The binder covers a mostly helical face of the target, an RsbRD N-terminal domain-containing protein from an Acidobacteriota bacterium. This surface takes in one helix, the loop-rich stretch after it and the beginning of a further helix. Every structure here is modelled, and every gain, loss or tie is a computed estimate rather than a measurement.

Target sequence: MTEEIRRLLRNGQETIVRTWTEKVTADRRIHTDESLSYLQLVDHIPQIVEELHEALGESRAEAQMIMQGREHGRQRWRQGYELKEVVRELTLLRVTLVEFIEHYRGALTPRPPEELARSFHRINVFMDDEIYRTVEAYLDASGNPQSN

Starting binder, a 93-residue minibinder: SKKKDKKVKKAEKNYADAKDLVKEVKADPRFKDADKKALEKNLDAAEKNLKKLKKADDDEADDLSRAVRRDLHFVEGDVYTARKRIAAAEAAQ

Modelled complex:
């Protein structure tokens, strides 16, 4: 199950980032994206998806991974994002990931439902850690370290 | 309104940049005809929404400016993706 989901994420990275861009651009809670080029908008999102792919690998401790969220948080502060916009766009990334896997669920080998639920749990834990570290780095960059 | 005028100016600049980008891609034989057609379709959608934005009142301007930016992000993103595929194919030769 985990390896099949890892293959879906690797093969679908472009689709995931495009779908996320659609959601962010349409979301009325996010405004700062209007002034950004595509590359400025996606920033470290493709690398965060790659980190998730790596984090689901057998040989990896989850604690070793969360560097791209920190760089993303610093960049979003430099780009003039409000902190709630940064949290919102990463929440939309979580939604995008879940919807992507559900959309391609029929391509997965049938397994007991708890195996898929375990994979979603791991994805959600990863996204929680990513959001936390992105917020931490944003606040550090702003000179207002609430967590440090 | 001054707020709508800012949205229009940003959208016009982004449209002009995307139009120049599509012109460059259309002249490049390494891009597939289907990719070029898809880019033109998205650029046309952006132009239509830009025309609507110019005529819109303040209530409509935010949604229309988002629609323009979305269509232009697709143009930019599709070009970026196609360039990566072309570069990978050339490196493999």
């Amino acid at each position: 199950m985990t390896e099949e989901i890892r293959r879906l994420l690797r093969n679908g990275q472009e689709t995931i980032v495009r779908t996320w861009t659609e959601k962010v651009t349409a979301d009325r809670r996010i405004h700062t994206d209007e002034s950004l080029s595509y590359l400025q908008l996606v920033d470290h999102i493709p690398q965060i998806v790659e980190e998730l792919h790596e984090a689901l690998g057998e040989s990896r401790a989850e604690a070793q991974m969360i560097m791209q969220g920190r760089e993303h948080g610093r960049q979003r502060w430099r780009q003039g994002y409000e902190l709630k916009e940064v949290v919102r766009e990463l929440t939309l990334l979580r939604v995008t990931l879940v919807e992507f896997i559900e959309h391609y669920r029929g391509a997965l080998t049938p397994r007991p439902p708890e195996e898929l639920a375990r994979s979603f749990h791991r994805i959600n834990v990863f996204m929680d850690d990513e959001i936390y570290r992105t917020v931490e780095a944003y606040l550090d960059a702003s000179g207002n370290p609430q967590s440090n | 309104s001054k707020k709508k005028d800012k949205k229009v100016k940003k959208a016009e600049k982004n449209y002009a940049d995307a139009k120049d980008l599509v012109k460059e891609v259309k002249a490049d034989p390494r891009f597939k005809d289907a990719d070029k057609k898809a880019l033109e379709k998205n650029l046309d959608a952006a132009e239509k929404n830009l025309k609507k934005l110019k005529k819109a009142d303040d209530d409509e301007a935010d949604d229309l400016s988002r629609a323009v930016r979305r269509d232009l992000h697709f143009v930019e993103g599709d070009v970026y993706t196609a360039r990566k595929r072309i570069a990978a194919a050339e490196a493999a030769q």

The binder meets the target through its third helix, running from the target's Arg28, past Thr25 and Glu34, to Arg18, Tyr38 and Glu14. Each round edits the current lead, initially the starting binder, and is judged against it.

## Round 1

How does R70H, midway along the binder's third helix, fare?

It is inferior by the score and is dropped. Arg70 rests against the target's Thr25. Histidine keeps that contact, adds a hydrogen bond to it and reaches the target's Glu22, while the binder's Glu76 stops packing against target Tyr38. Arginine's positive charge may suit the acidic surroundings better, but the contacts give no clear reason.

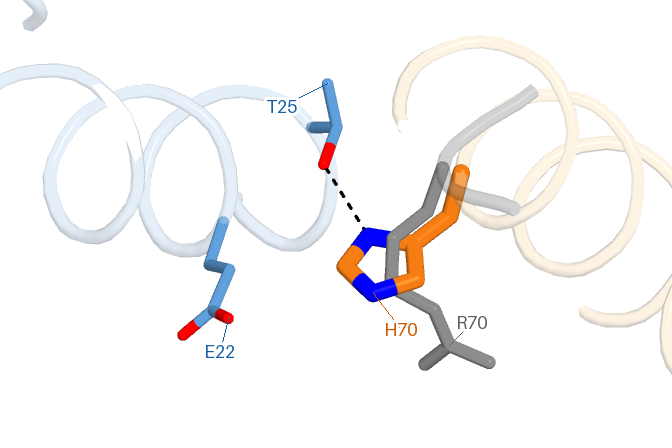
R70H beside target Glu22 and Thr25, with the old side chain gray, the new one orange and target residues blue. The close-ups each come from a single predicted structure, whose polar contacts are dashed; a bond that most other predictions lack is treated as absent in the text.

## Round 2

What follows from R66H and R85H, toward opposite ends of that helix?

By the score, the pair is inferior, so both arginines stay. Arg66 hydrogen-bonds to the target's His31 and to the backbone of Thr25, Asp27 and Ile30, whereas His66 only grazes the surface. At binder position 85, a salt bridge to target Glu14 becomes a hydrogen bond. Shorter and mostly uncharged, histidine probably replaces arginine poorly, though either edit could be responsible.

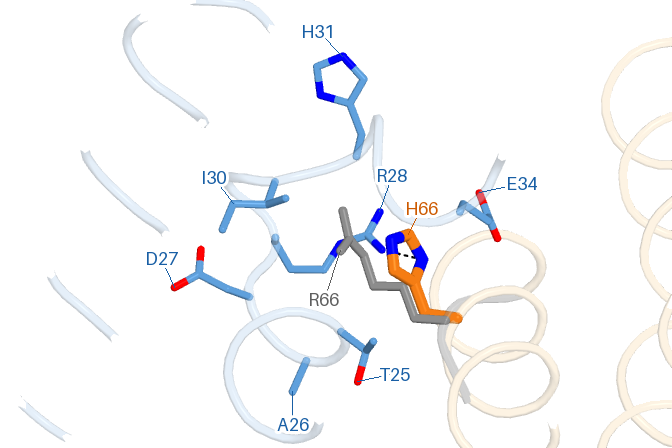
R66H with the target's Thr25 to Arg28, Ile30, His31 and Glu34.

## Round 3

What happens when F74L trades a third-helix ring for a branched chain?

The design is superior by the score and becomes the current lead. Leucine lies against the target's Arg18 and Glu22, just as phenylalanine does. Nearby, the binder's Arg69 exchanges backbone hydrogen bonds to target Glu34 and Leu36 for a salt bridge to Asp33, and binder Asp62 no longer sits near the like charge of Glu34. The smaller side chain may let the helix settle more comfortably.

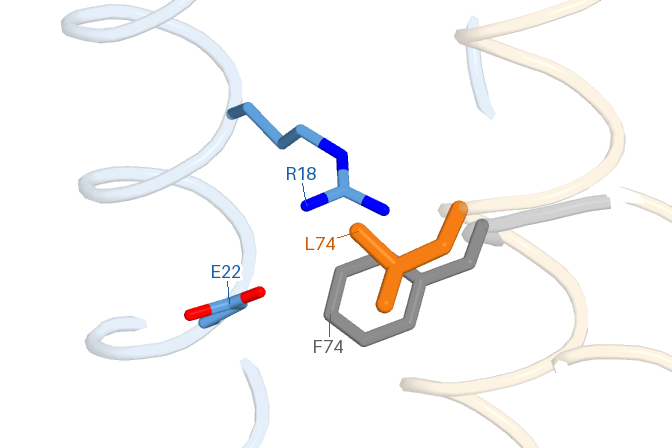
F74L beside target Arg18 and Glu22.

## Round 4

How do N42K in the second helix and Y80F in the third compare with the current lead?

The score is about level, and neither is kept. Asn42 hardly reaches the target's Arg18, and lysine puts a like charge near it. Phe80 packs against target Leu39 as Tyr80 does, suggesting that this contact needs no hydroxyl.

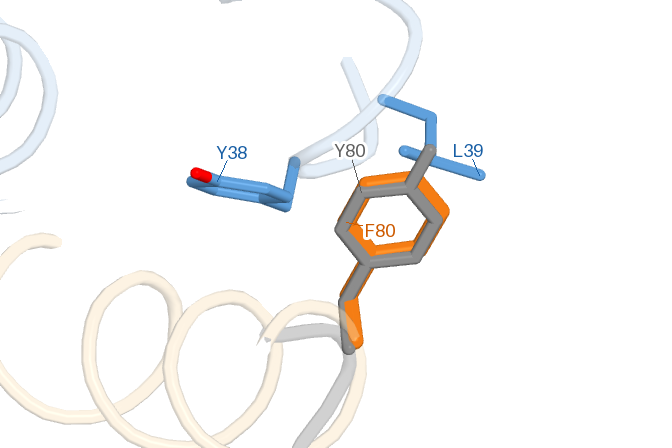
Y80F with target Tyr38 and Leu39.

## Round 5

What comes of D63Y and Y80R, both on the third helix?

This combination is inferior by the score and is set aside. Tyr63 gives up the aspartate's salt bridge to target Arg28 and finds no lasting partner, although the binder's Asp62 takes over the bridge. Arg80 still leans on target Leu39, but brings a charge to a hydrophobic contact. Either change could account for the loss.

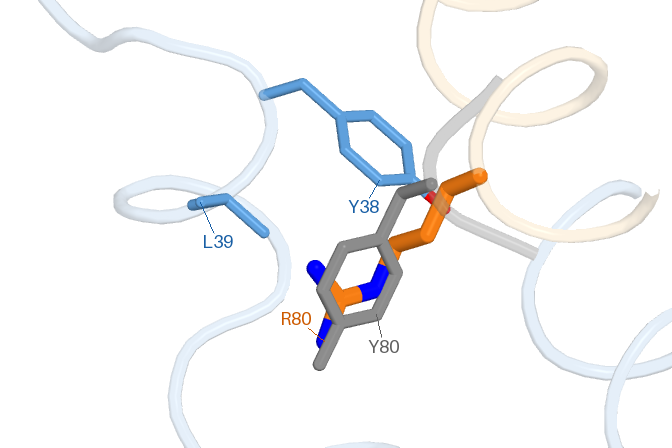
Y80R with target Tyr38 and Leu39.

## Round 6

Where does R69V, in the middle of the third helix, leave the design?

It is far inferior by the score, so Arg69 remains. Valine still touches the target's Glu34 but cannot form arginine's salt bridge to Asp33, and the binder's Arg66 and Arg70 lose some packing too. This acidic patch appears to favor a long, positive side chain. Valine's low helix propensity may add to the cost.

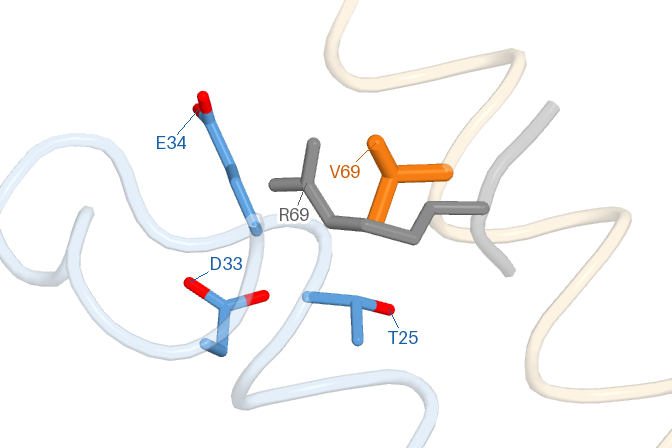
R69V with target Thr25, Asp33 and Glu34.

## Round 7

What is the effect of H73R with Y80H, two helical turns apart?

Together they are superior by the score, and both enter the current lead. His73 packs against the target's Thr21, Ser37 and Tyr38. Arginine packs against Thr21 and Leu41, hydrogen-bonds to Thr25 and the Asp33 backbone, and forms a salt bridge with Asp33. Meanwhile, binder His80 keeps the contact with target Leu39 and adds Tyr38. Arginine's nonpolar stem and charged tip plausibly suit this mixed surface, but the credit cannot be divided.

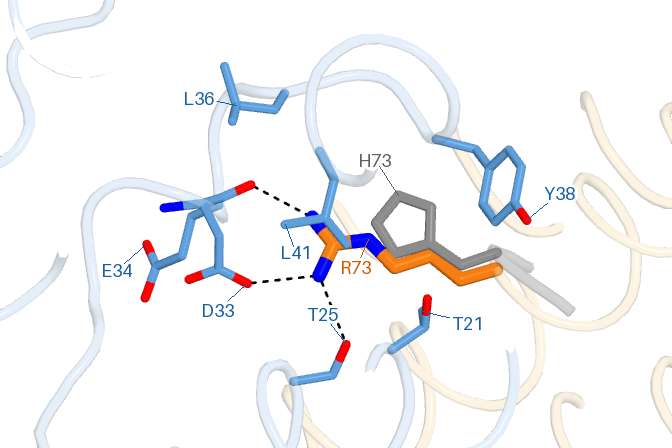
H73R among target Thr21, Thr25, Asp33, Glu34, Leu36, Tyr38 and Leu41.

## Round 8

How does G77P, within the third helix, turn out?

By the score it is far inferior, and it is discarded. Gly77 scarcely meets the target's Tyr38, while proline packs against it. However, the binder's Arg66, Arg69 and Arg70 lose packing on target Ala26, Thr25 and Glu22, respectively. Proline lacks the backbone NH that a helix needs, so distortion probably outweighs the added contact.

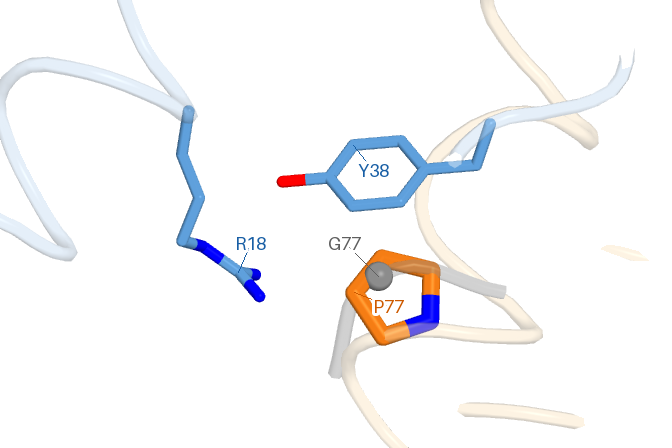
G77P near target Arg18 and Tyr38.

## Round 9

What do D20A in the first helix and N42E in the second achieve?

The design is essentially tied by the score, and neither edit carries forward. Binder position 20 has no stable target contact before or after. Glu42 turns a glancing approach to target Arg18 into a salt bridge. Since lysine here also belongs to a tied design, charge at this peripheral site seems to matter little.

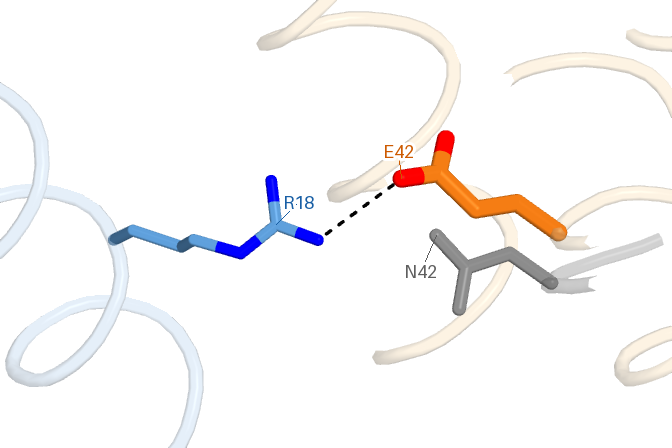
N42E beside target Arg18.

## Round 10

How does the third helix respond to R73I and D78E?

The result is inferior by the score, leaving the current lead unchanged. Ile73 lies against the target's Ser37 and Tyr38 but cannot make arginine's polar bonds to Thr25 and Asp33. Glu78 keeps the aspartate's charge yet loses its salt bridge to target Arg18. The missing bonds at binder position 73 are a plausible cause, though the edits are not separated.

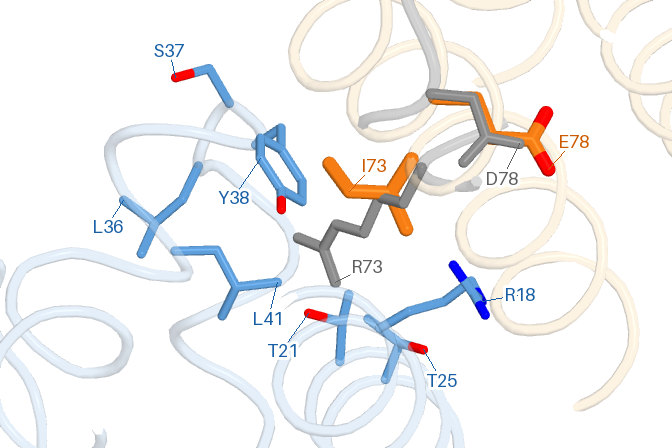
R73I and D78E with target Arg18, Thr21, Thr25, Leu36, Ser37, Tyr38 and Leu41.

## Round 11

What happens when G77D adds an acid to the third helix?

It proves inferior by the score and is not kept. Where glycine makes almost no contact, aspartate packs against the target's Arg18 and Tyr38, with a salt bridge to the former and a hydrogen bond to the latter. The binder's Thr81 loses its contact with target Glu14. Stripping water from a carboxylate may cost more than the new bonds repay.

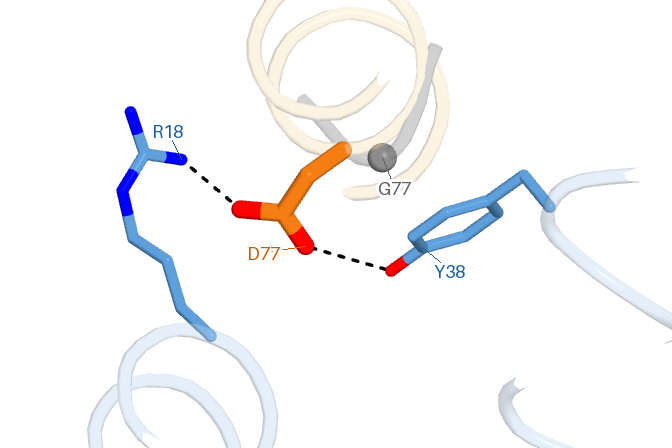
G77D with target Arg18 and Tyr38.

## Round 12

How do R69Y and R73L, on neighboring helical turns, fare?

The score rates the pair inferior, and both arginines are retained. Tyr69 hydrogen-bonds to the backbone of target Asp33 and Leu36, while Leu73 packs against target Tyr38 and Leu41. Both original salt bridges to Asp33 disappear. The binder's Arg66 now pairs with Asp33 and Glu34, giving up its bonds to target Asp27 and His31, which apparently falls short of compensating.

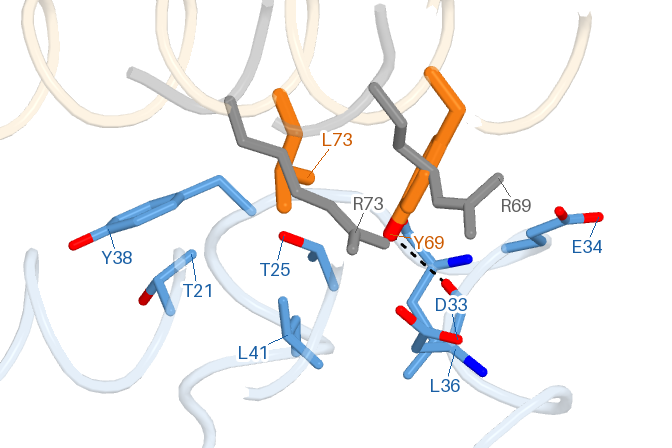
R69Y and R73L with target Thr21, Thr25, Asp33, Glu34, Leu36, Tyr38 and Leu41.

## Round 13

What results from adjacent rings, introduced by R73Y and L74F?

By the score there is little difference, so the current lead stands. Tyr73 lacks arginine's salt bridge, but packs against target Thr21, Ser37, Tyr38 and Leu41 and hydrogen-bonds to the backbone of Asp33 and Leu36. Phe74 touches target Arg18 and Glu22, as leucine does. Unlike isoleucine or leucine, tyrosine offers a hydrogen-bonding tip, which may let it stand in for arginine, although the two edits could mask each other.

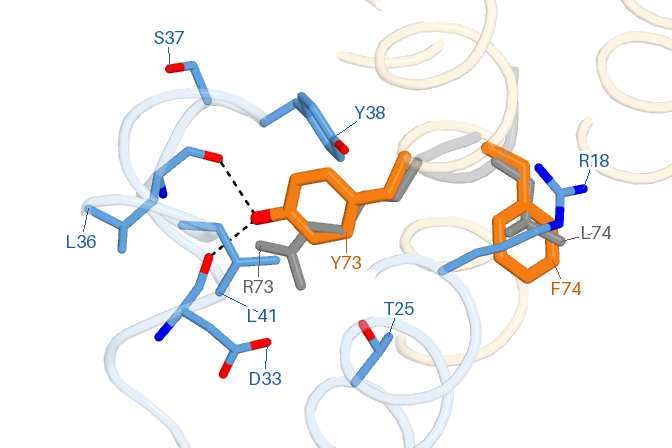
R73Y and L74F with target Arg18, Thr25, Asp33, Leu36, Ser37, Tyr38 and Leu41.

## Round 14

Where do the third-helix neighbors G77N and D78E take the design?

It comes out inferior by the score, and both are dropped. Asn77 fills space that glycine leaves by target Arg18 and Tyr38, hydrogen-bonding to the latter. Glu78 again loses the salt bridge to Arg18. Asparagine's result resembles aspartate's, hinting that polar groups suit binder position 77 poorly even when uncharged, though Glu78 may contribute.

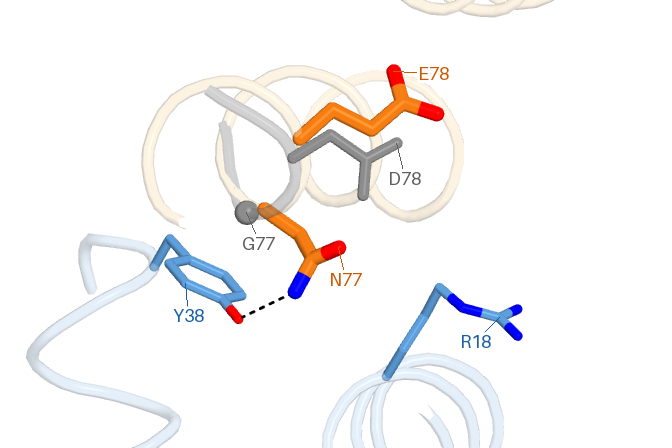
G77N and D78E with target Arg18 and Tyr38.

## Round 15

What about G77F and D78F at the same positions?

This pair is superior by the score and joins the current lead. Phe77 spreads across the target's Glu14, Arg18 and Tyr38, far beyond glycine's reach. Phe78 only brushes Arg18, so the aspartate's salt bridge is dispensable in this combination. The contacts point to Phe77, whose ring can cover aromatic and aliphatic surface without burying a polar group, but neither edit is tested alone.

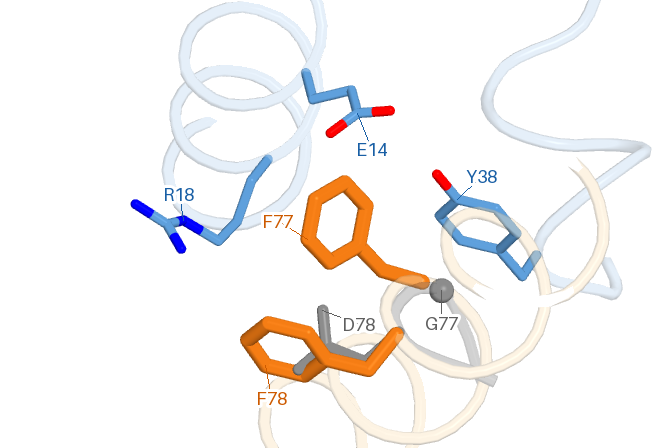
G77F and D78F with target Glu14, Arg18 and Tyr38.

## Round 16

How do D63E and F77Q, far apart on the third helix, compare?

They are inferior by the score and are left behind. Glu63 loses the salt bridge to target Arg28, which the binder's Asp62 picks up. Gln77 still packs against target Arg18 and Tyr38, but trades the ring's packing on Glu14 for a hydrogen bond to its backbone. This fits a nonpolar preference at binder position 77, without ruling out a cost from Glu63.

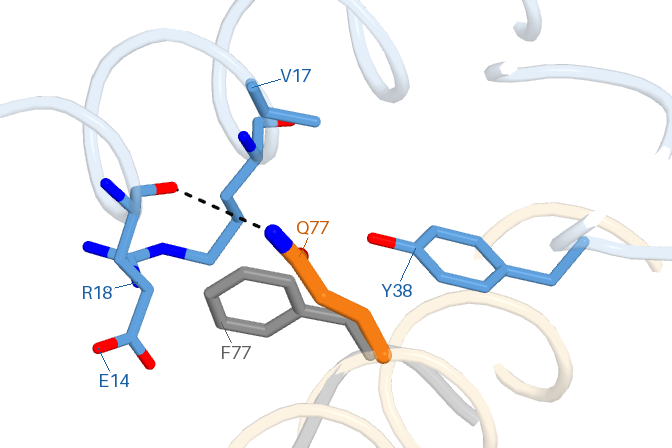
F77Q with target Glu14, Val17, Arg18 and Tyr38.

## Round 17

What happens when F77D and H80D place acids a turn apart?

The design is far inferior by the score, and neither edit is adopted. Asp77 forms a salt bridge with target Arg18 and a hydrogen bond to Tyr38, but loses the ring's contact with Glu14. Asp80 keeps touching target Leu39 and lets go of Tyr38. Further along, the binder's Arg69 loses its salt bridge to target Asp33. Carboxylates are probably a poor match for this partly hydrophobic patch.

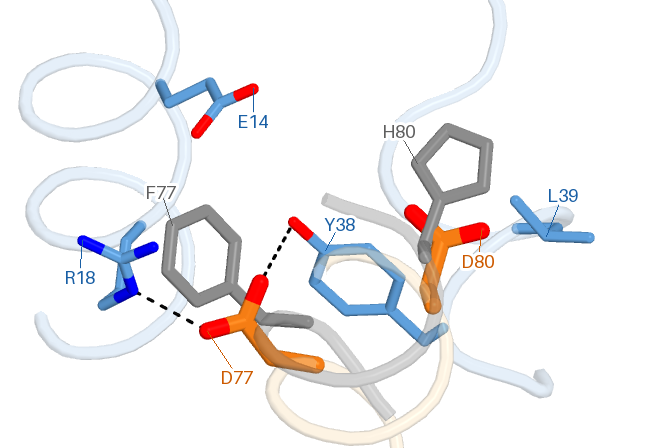
F77D and H80D with target Glu14, Arg18, Tyr38 and Leu39.

## The resulting design

The best design overall comes from round 15 and carries H73R, F74L, G77F, D78F and Y80H. It is far superior to the start by the score, and its interface is predicted with confidence.

Final sequence: SKKKDKKVKKAEKNYADAKDLVKEVKADPRFKDADKKALEKNLDAAEKNLKKLKKADDDEADDLSRAVRRDLRLVEFFVHTARKRIAAAEAAQ

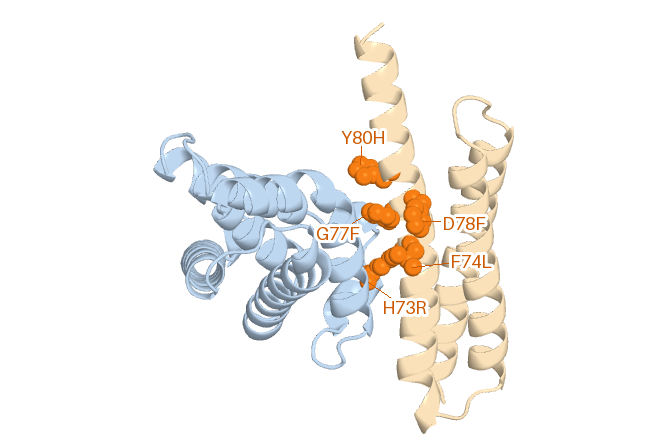
The whole final complex, with the target pale blue, the binder pale orange and side chains that differ from the start as orange spheres.

## What the target wants

The predictions favor an unbroken helix with long, positive side chains along one stretch. The binder's Arg66 bonds to the target backbone at Thr25, Asp27 and Ile30, Arg69 pairs with target Asp33 and Glu34, and Arg70 lies over target Glu22 and Thr25. Binder position 73 appears to need both packing and a polar tip, supplied by arginine or possibly tyrosine. The binder's Asp63 pairs with target Arg28, though its individual worth is untested.

Further along, the predictions favor nonpolar coverage and rings: leucine at binder position 74 against target Arg18 and Glu22, phenylalanine at 77 across Glu14, Arg18 and Tyr38, and a ring such as histidine at 80 against Tyr38 and Leu39.

They disfavor proline or polar side chains at 77, replacing the arginines at 66, 69 and 70, and purely aliphatic residues at 73. Charged residues at 80 also appear only in inferior designs, always alongside another edit. An added salt bridge or hydrogen bond is not, by itself, a reliable sign of better predicted binding.